Designing an antibody against a prephenate dehydratase domain protein

The target, a prephenate dehydratase domain-containing protein from Sulfolobaceae: MKVDPDGIYYLGPKGSFSHEVALRLEGDHVELPTISEIFESVSKGGVGIVPVENTLEGPVNETLDNLYTREDIFVNQRIDTKIDLVLASRYDVELPLVKRVYSHNHAIHEARNTLSKLGLSNFIPVNSTSKAAQLAAEDRESAAICSKFAANIYGLKVLRDNIQDGVNITRFLVISKQLTKAGEKNHTSIYGTRYPWFSIQGLGEILSSQR

The starting antibody Fv: VH: EVQLQQSGPELVKPGASVKMSCKASGYTLTSRLIHWVKQKPGQGLEWIGYIAISTDVKKYNEKFKGKATLTSDKSSSTAYMELSSLTSEDSAVYYCARKGSSGYWGQGTLVTVSA VL: DIVMTQSPATLSVTPGDRVSLSCRASQSIYNYLHWYRQKSHESPRLLIKYASTLLSGIPSRFSGSGSGSDFTLSINSVEPEDVGVYYCQNGIFDPATFGSGTKLEIK

A model of the two together, with the target as the first chain:
């Protein structure tokens, strides 16, 4: 039986890594502001994309809490995504003229050595790399640390590519009310004791083997 | 097979409102994300917005906020669009469509705004 | 908003000609570009999804190519039934804007 979902729900804002991952799936992509709202929509018939684990931030507790409490939602796919960062600005500005660098604290830390070598030092923490891209789009003397995808959405020019110091991976889950054939072989439910193949330990083992 | 059946043509006066319907039916009824598109006579296509029938999640093109209101009825698999404060600029054919892999379109609803 | 620019506005051809219709997005939309044809007095019909994927039932003389911001719909041997207006659509970003269309007609 072919699943024809209401939509593919992803965690906003527009330009998030979740957005970029969701676009790998064919369908209508629908932004939602919270992970819990994604689970609620999926319980009504959609397909969801949620982060579950990240090498820098660890487990995503809101995802795990919802997986634990919602018996009717299945994990059908895992997507591990390398988090690649760019430095981007509204204009093709020369680096010495950049007065402010917006990003999330974790992105700033991940790019710290590269940013120092470029002579950049005035970092302004914000809630997401997508928000950083939004702010830089409105500030002629600034740059953002964000994905190339977010830079494209907000009309920024990439000043430097691949500025991250090391490998950073986020694990995303594809969730729905309907278990696919692949999910039946691996897992029939994802709350409680039913999801060992996508545990945090599994992600840690993958990341360790890539070093 | 999936079908989108739209309500019939409307002749309305300036300043009034009109509400049209788009009923989804067919072999698989689980996908109910309905897009709305405007086409003025002899002109191109304008995206208005969408509504997910089962979840009531909706999105509007900013140009149509305040003009169009999208609602749905889960039990009948029907999406609705209401146009308010009608002017001659609102005279058009309005399509509902199911985007994505299937690409089904309704037959269109003609709205004519005439004094 | 992403502006979708189609060219030419009108294309007059002889049956059997190979034709190409251009669509340019004002910024990258990756491969999320859809092509529609609208015949006179009909609803639009999806021909090509995701830049290059032909829908079931569409003749193989139709093809799509491109990625990023530049896209092409090609018909390798135009038939009289191919007349109509062809629209491209941004399939990734809101608002899901359409191009202004290319009218294909037979001389």
């Amino acid at each position: 039986m072919k699943v024809d979902p209401d939509g593919i729900y992803y965690l906003g804002p527009k330009g998030s890594f979740s957005h970029e991952v969701a676009l790998r799936l064919e369908g209508d992509h629908v932004e939602l502001p919270t992970i819990s709202e994604i689970f609620e929509s999926v319980s009504k018939g959609g397909v969801g994309i949620v982060p579950v684990e990240n090498t820098l931030e660890g487990p995503v507790n809101e995802t795990l809490d919802n997986l634990y409490t919602r018996e009717d939602i299945f994990v059908n796919q895992r997507i591990d995504t390398k988090i690649d960062l760019v430095l981007a600005s509204r204009y093709d500005v020369e680096l010495p003229l950049v007065k402010r660098v917006y990003s999330h604290n974790h992105a700033i830390h991940e790019a710290r050595n590269t940013l120092s070598k470029l002579g950049l030092s005035n970092f302004i923490p914000v809630n997401s790399t997508s928000k950083a891209a939004q702010l830089a789009a409105e500030d002629r003397e600034s740059a953002a640390i964000c994905s190339k995808f977010a830079a494209n959405i907000y009309g920024l020019k990439v000043l430097r590519d691949n500025i991250q110091d090391g490998v950073n991976i986020t694990r995303f889950l594809v969730i729905s009310k309907q278990l696919t054939k692949a999910g039946e072989k691996n897992h029939t439910s994802i709350y409680g004791t039913r999801y060992p193949w996508f545990s945090i330990q599994g992600l840690g083992e993958i990341l360790s083997s890539q070093r | 097979e999936v079908q989108l059946q739209q309500s019939g043509p409307e002749l309305v006066k300036p300043g009034a409102s009109v509400k049209m319907s788009c009923k989804a039916s067919g072999y698989t009824l689980t996908s109910r994300l309905i897009h709305w598109v405007k086409q003025k006579p002899g002109q191109g296509l304008e995206w208005i917005g969408y509504i997910a029938i089962s979840t009531d999640v909706k999105k509007y093109n900013e140009k149509f906020k305040g003009k169009a209101t999208l609602t749905s009825d889960k039990s009948s698999s029907t999406a609705y669009m209401e146009l308010s404060s009608l002017t001659s600029e609102d005279s058009a054919v309005y399509y509902c469509a199911r985007k994505g892999s299937s690409g089904y379109w309704g037959q269109g609803t003609l709205v004519t705004v005439s004094a | 908003d992403i502006v979708m620019t189609q060219s030419p506005a009108t294309l007059s051809v002889t049956p059997g000609d190979r034709v190409s219709l251009s669509c340019r997005a004002s910024q990258s939309i990756y491969n999320y570009l859809h092509w529609y044809r609208q015949k006179s007095h009909e609803s639009p019909r999806l021909l090509i999804k995701y830049a290059s994927t032909l829908l079931s039932g569409i003749p193989s003389r139709f093809s799509g190519s491109g990625s990023g911001s530049d896209f092409t719909l090609s018909i390798n041997s135009v038939e009289p039934e191919d007349v109509g207006v062809y629209y491209c659509q941004n399939g990734i970003f809101d608002p899901a804007t359409f191009g202004s269309g290319t009218k294909l007609e037979i001389k």

The site combines an acidic stretch (D4, D6, E26, D28), hydrophobic strand residues (Y9, V30, L32) and a helical patch (L23, F149, I153). The heavy chain mainly covers the aspartates and strands, and the light chain the helices. Numbering is sequential along each chain, and residues labelled heavy or light are the antibody's. All structures and outcomes here are computational predictions, not measurements, and only experiments could confirm them. Each trial is compared with the parent sequence, the best design so far.

What does heavy R32->K + G100->W do? Heavy R32 hydrogen-bonds to target D6 through its backbone, and heavy G100 only grazes D28. The pair scores far above the start and becomes the parent sequence. The lysine hardly meets D6, but the tryptophan rests against D28 and makes a backbone hydrogen bond to it. Heavy K99 gains contacts with D4, P5 and D6, including a salt bridge to D4, while light D94 loses its bridge to K14. A closer fit of CDR-H3 to the acidic stretch may explain the gain, though neither mutation is tested alone.

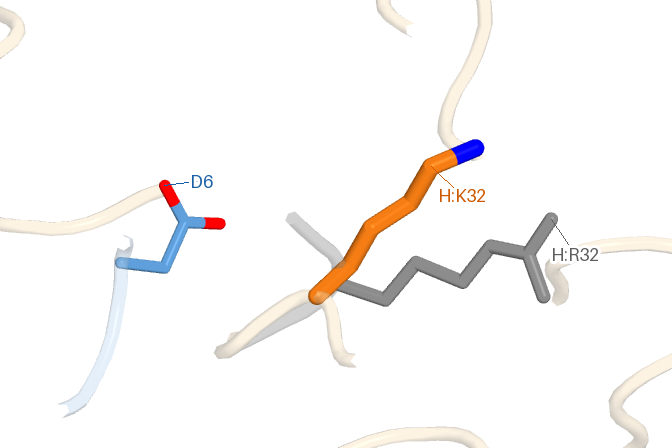
Heavy R32->K near D6, with the old side chain gray, the new one orange and target residues blue. The close-ups each come from a single predicted structure, whose polar contacts are dashed; only those that persist from model to model count as bonds in the text.

How does heavy T55->E + K99->H + W100->Y fare? Heavy T55 hydrogen-bonds to target Y9 and lies against S41 and K44, while heavy K99 and W100 hold the aspartates. The calculation strongly disfavors the variant and finds no reliable placement for it. Histidine, usually uncharged, may be a poor substitute for lysine beside D4.

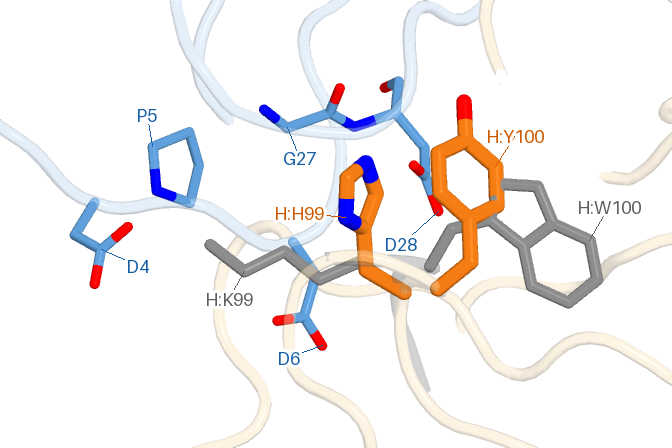
Heavy K99->H + W100->Y overlaid on the parent pose, with target D4, P5, D6 and D28.

What about light Y30->R + Y32->N? These CDR-L1 tyrosines cover target F149 and L23 respectively, and the second also hydrogen-bonds to the L23 backbone. The change is expected to reduce affinity greatly. Arginine only skims E20 and L23, and asparagine keeps no lasting contact. Polar replacements probably cover this hydrophobic patch less well than rings do.

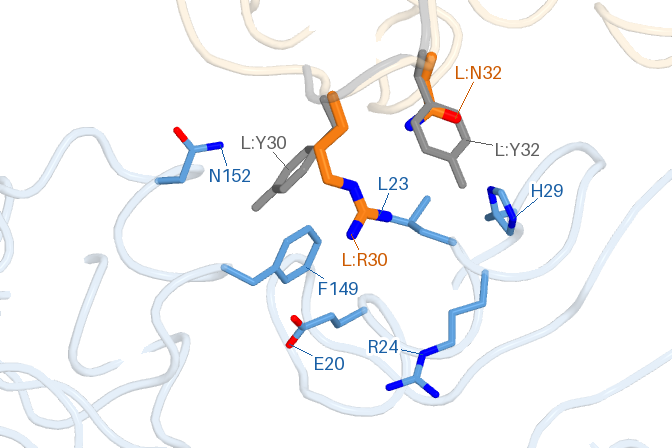
Light Y30->R + Y32->N with target E20, L23, F149 and N152.

What follows from heavy Y27->F + T55->Y + S101->W? Heavy Y27 brushes target D6, heavy T55 bonds to Y9, and heavy S101 bonds to E26. This trial comes out far behind in the prediction, without a dependable pose. Large rings may crowd places that suit small hydroxyl side chains, but the cause is unresolved.

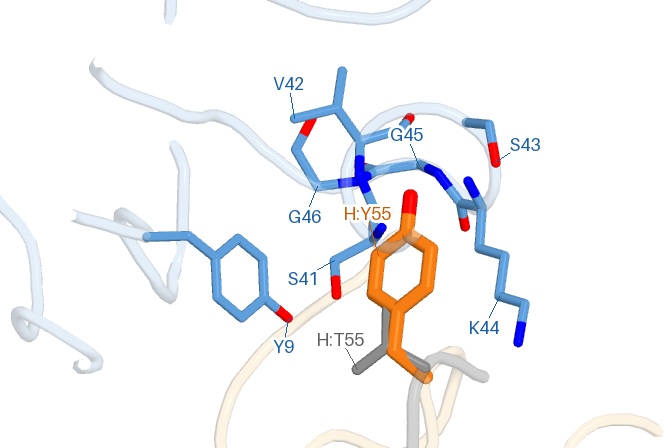
Heavy T55->Y overlaid on the parent pose, near target Y9, S41 and K44.

How does heavy K99->F + S101->G + light Y32->M compare? The original residues engage target D4 to D6, E26 and L23, respectively. The variant scores far below the parent sequence. Methionine still meets L23, without the hydrogen bond, while phenylalanine and glycine make only glancing contact. The antibody shifts, and heavy W100 loses its bond to D28. Removing a positive charge and a hydroxyl from an acidic surface is a plausible cause, even though heavy R98 now pairs with D4.

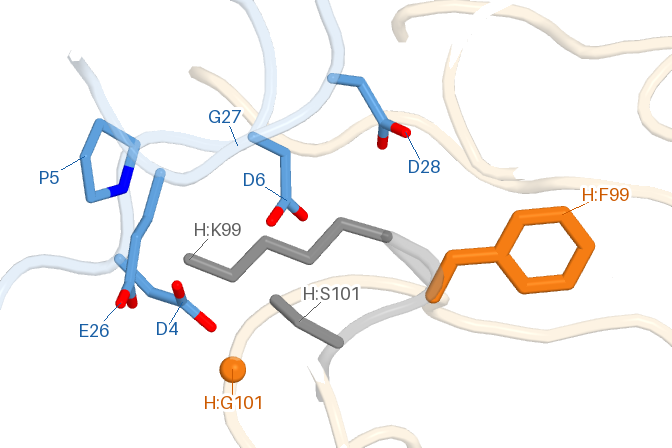
Heavy K99->F + S101->G with target D4, D6, E26 and D28.

What happens with heavy S54->A + S101->Q? Heavy S54 is at the edge of contact with target K44, and heavy S101 bonds to E26. The pair is disfavored by the calculation. Alanine stays peripheral, while glutamine lies against G27 instead of bonding to E26, and heavy W100 no longer packs against D28. The longer side chain may fit this loop less well.

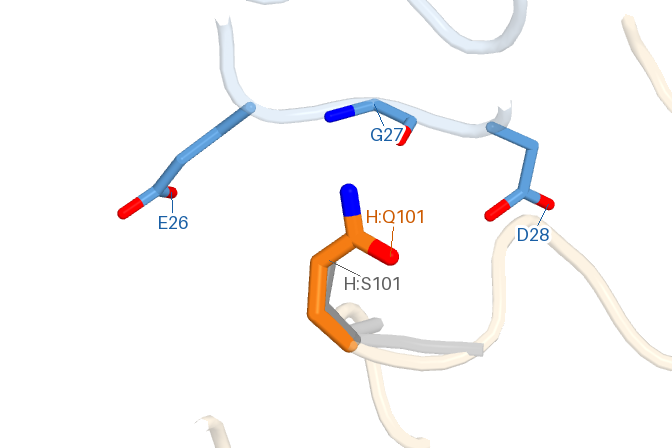
Heavy S101->Q beside target E26, G27 and D28.

Where does light S28->D + Y50->P + F93->K lead? Light S28 makes a backbone hydrogen bond to target N152, light Y50 leans on E26, and light F93 covers H19, F149 and I153. Predicted affinity falls sharply. The pose moves, aspartate scarcely reaches N152, and proline has no stable partner. Lysine packs against I153 and bonds to its backbone, but heavy K99 and W100 lose hydrogen bonds, suggesting that the disturbance spreads across both chains.

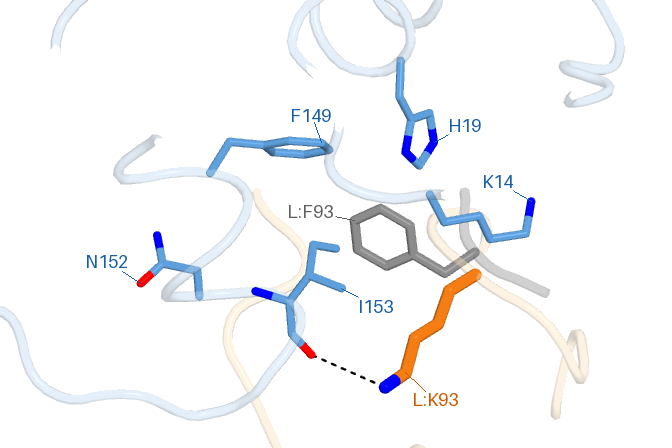
Light F93->K among target H19, F149, N152 and I153.

What is the effect of heavy S31->I + T55->Y + light F93->W? Heavy S31 lightly contacts target D6, Y9 and K44 to G46, heavy T55 bonds to Y9, and light F93 sits on the helical patch. The trial scores far below the parent sequence and yields no trustworthy pose. Every replacement is larger, so crowding is possible.

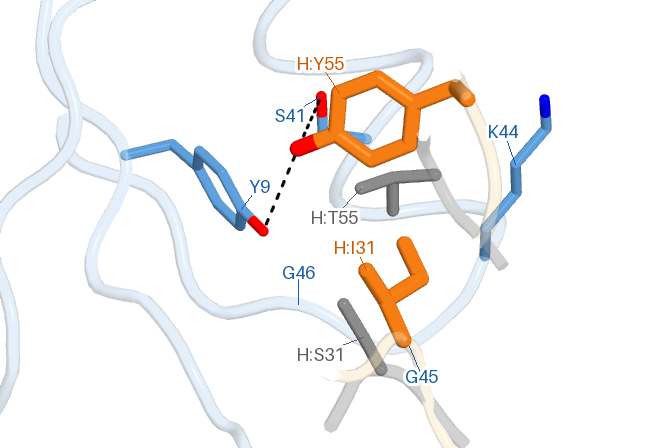
Heavy S31->I + T55->Y near target Y9, S41, K44 and G45.

And heavy L33->A + light F93->Y? Heavy L33 lies against target D6 and D28, with a backbone bond to D6, and light F93 covers H19, F149 and I153. In the prediction this pair falls far behind, and its placement is uncertain. Alanine may leave a gap, or the added hydroxyl may suit the hydrophobic patch poorly.

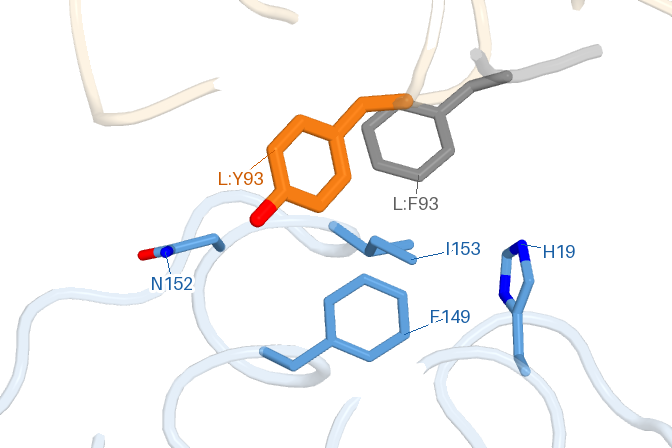
Light F93->Y with target H19, F149 and I153.

What does light Q27->Y + Y32->S bring? Light Q27 hydrogen-bonds to the target backbone at N152 and I153, and light Y32 holds L23. The pair is expected to reduce affinity. The new tyrosine rests on I153 without those bonds, serine makes no persistent contact, and light K49 loses its salt bridge to E26. Uncovering L23 may account for part of the loss.

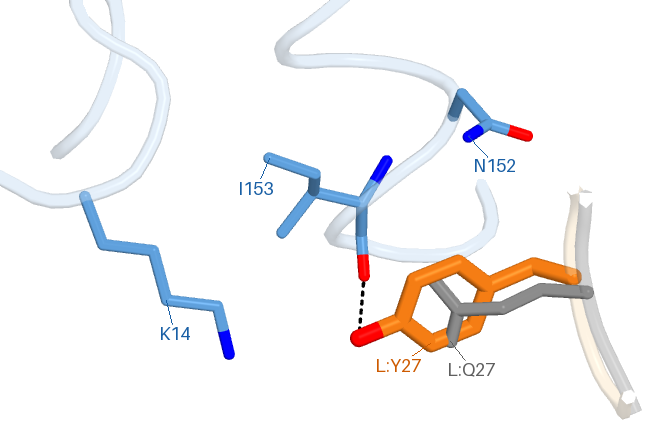
Light Q27->Y near target N152 and I153.

How does heavy L29->K + light I92->L + F93->I turn out? Heavy L29 touches target P5 and D6, light I92 touches L23, and light F93 covers H19, F149 and I153. The calculation favors this combination, which becomes the new parent sequence. Lysine meets Q178, leucine spans L23 and I153, and isoleucine keeps I153. Heavy T30 gains contact with V47, heavy S31 a backbone bond with G45, and heavy T55 packing against Y9. Better seating of CDR-H1 and aliphatic packing by CDR-L3 may both contribute.

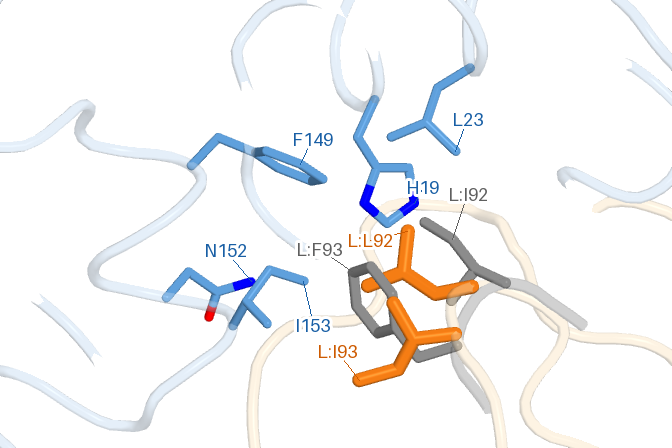
Light I92->L + F93->I with target H19, L23, F149 and I153.

What comes of heavy Y50->W + R98->S + light Y50->G? Heavy Y50 rests on target V30, heavy R98 forms a salt bridge with D6, and light Y50 lies against E26. The variant scores far below the new parent sequence, with no convincing pose. It removes a charge, deletes a ring and enlarges another, and any of these could be responsible.

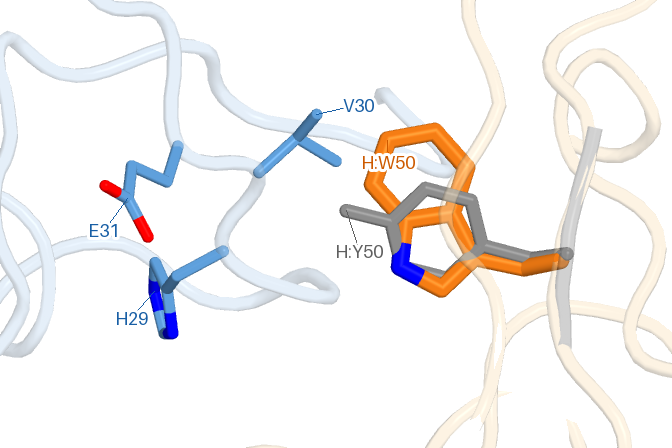
Heavy Y50->W overlaid on the parent pose, beside target H29, V30 and E31.

What about heavy S31->D + K99->M + light S28->D? Heavy S31 bonds to the target G45 backbone, heavy K99 grips D4 to D6, and light S28 bonds to N152. A large drop in affinity is predicted. Light D28 keeps its backbone bond, but heavy D31 loses G45 and methionine finds no steady partner. Adding negative charge while removing positive charge probably works against this acidic site.

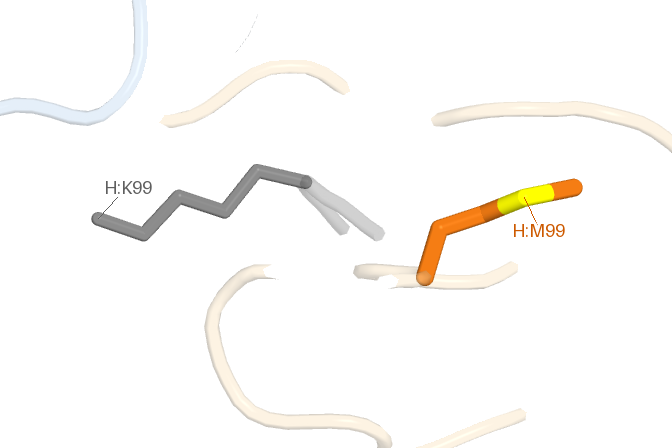
Heavy K99->M, with the parent antibody overlaid on the new pose and no target residue close enough to draw.

How does heavy S54->W + light Q27->Y compare? Heavy S54 grazes target K44, and light Q27 bonds to the N152 and I153 backbone. The pair scores about level with the parent sequence, which is kept. Tryptophan remains peripheral, and tyrosine trades the hydrogen bonds for contact with G155. Both positions seem tolerant, which points toward light Y32->S as the costlier partner of light Q27->Y earlier.

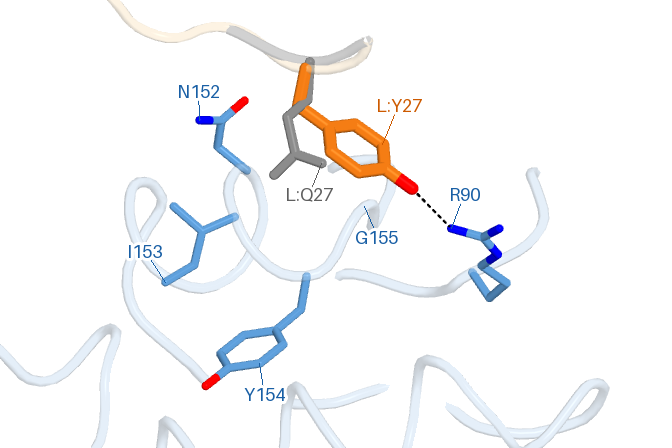
Light Q27->Y near target N152, I153 and G155.

The best design carries heavy L29->K + R32->K + G100->W and light I92->L + F93->I. It scores far above the start, with a confidently modelled interface.

Its sequence: VH: EVQLQQSGPELVKPGASVKMSCKASGYTKTSKLIHWVKQKPGQGLEWIGYIAISTDVKKYNEKFKGKATLTSDKSSSTAYMELSSLTSEDSAVYYCARKWSSGYWGQGTLVTVSA VL: DIVMTQSPATLSVTPGDRVSLSCRASQSIYNYLHWYRQKSHESPRLLIKYASTLLSGIPSRFSGSGSGSDFTLSINSVEPEDVGVYYCQNGLIDPATFGSGTKLEIK

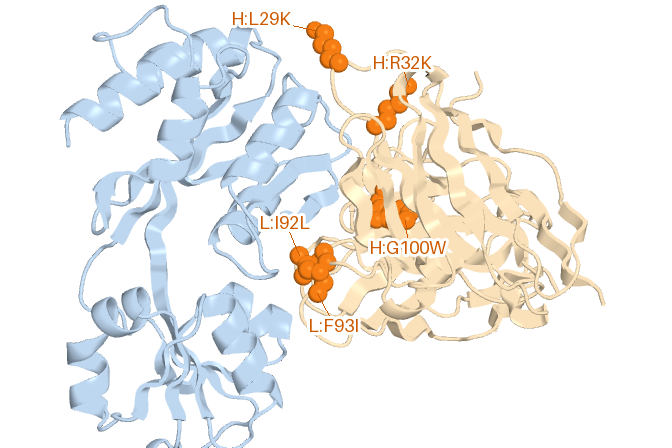
The final complex, with the target pale blue, the antibody pale orange and side chains that differ from the start as orange spheres.

What does this target want from a binder? The predictions favor positive charges at heavy R98 and K99 facing D6 and D4, heavy W100 and L33 against D28, and small hydroxyl side chains at heavy S101 and T55 bonding to E26 and Y9. On the helical patch they favor aromatic light Y30 and Y32 over F149 and L23, with aliphatic light L92 and I93 against I153. Heavy position 54 and light position 27 appear more forgiving. The calculations disfavor variants that neutralize heavy K99, add acidic residues, enlarge heavy T55 or S101, or replace light Y32. Because every trial combines mutations, these preferences remain inferences about the individual positions.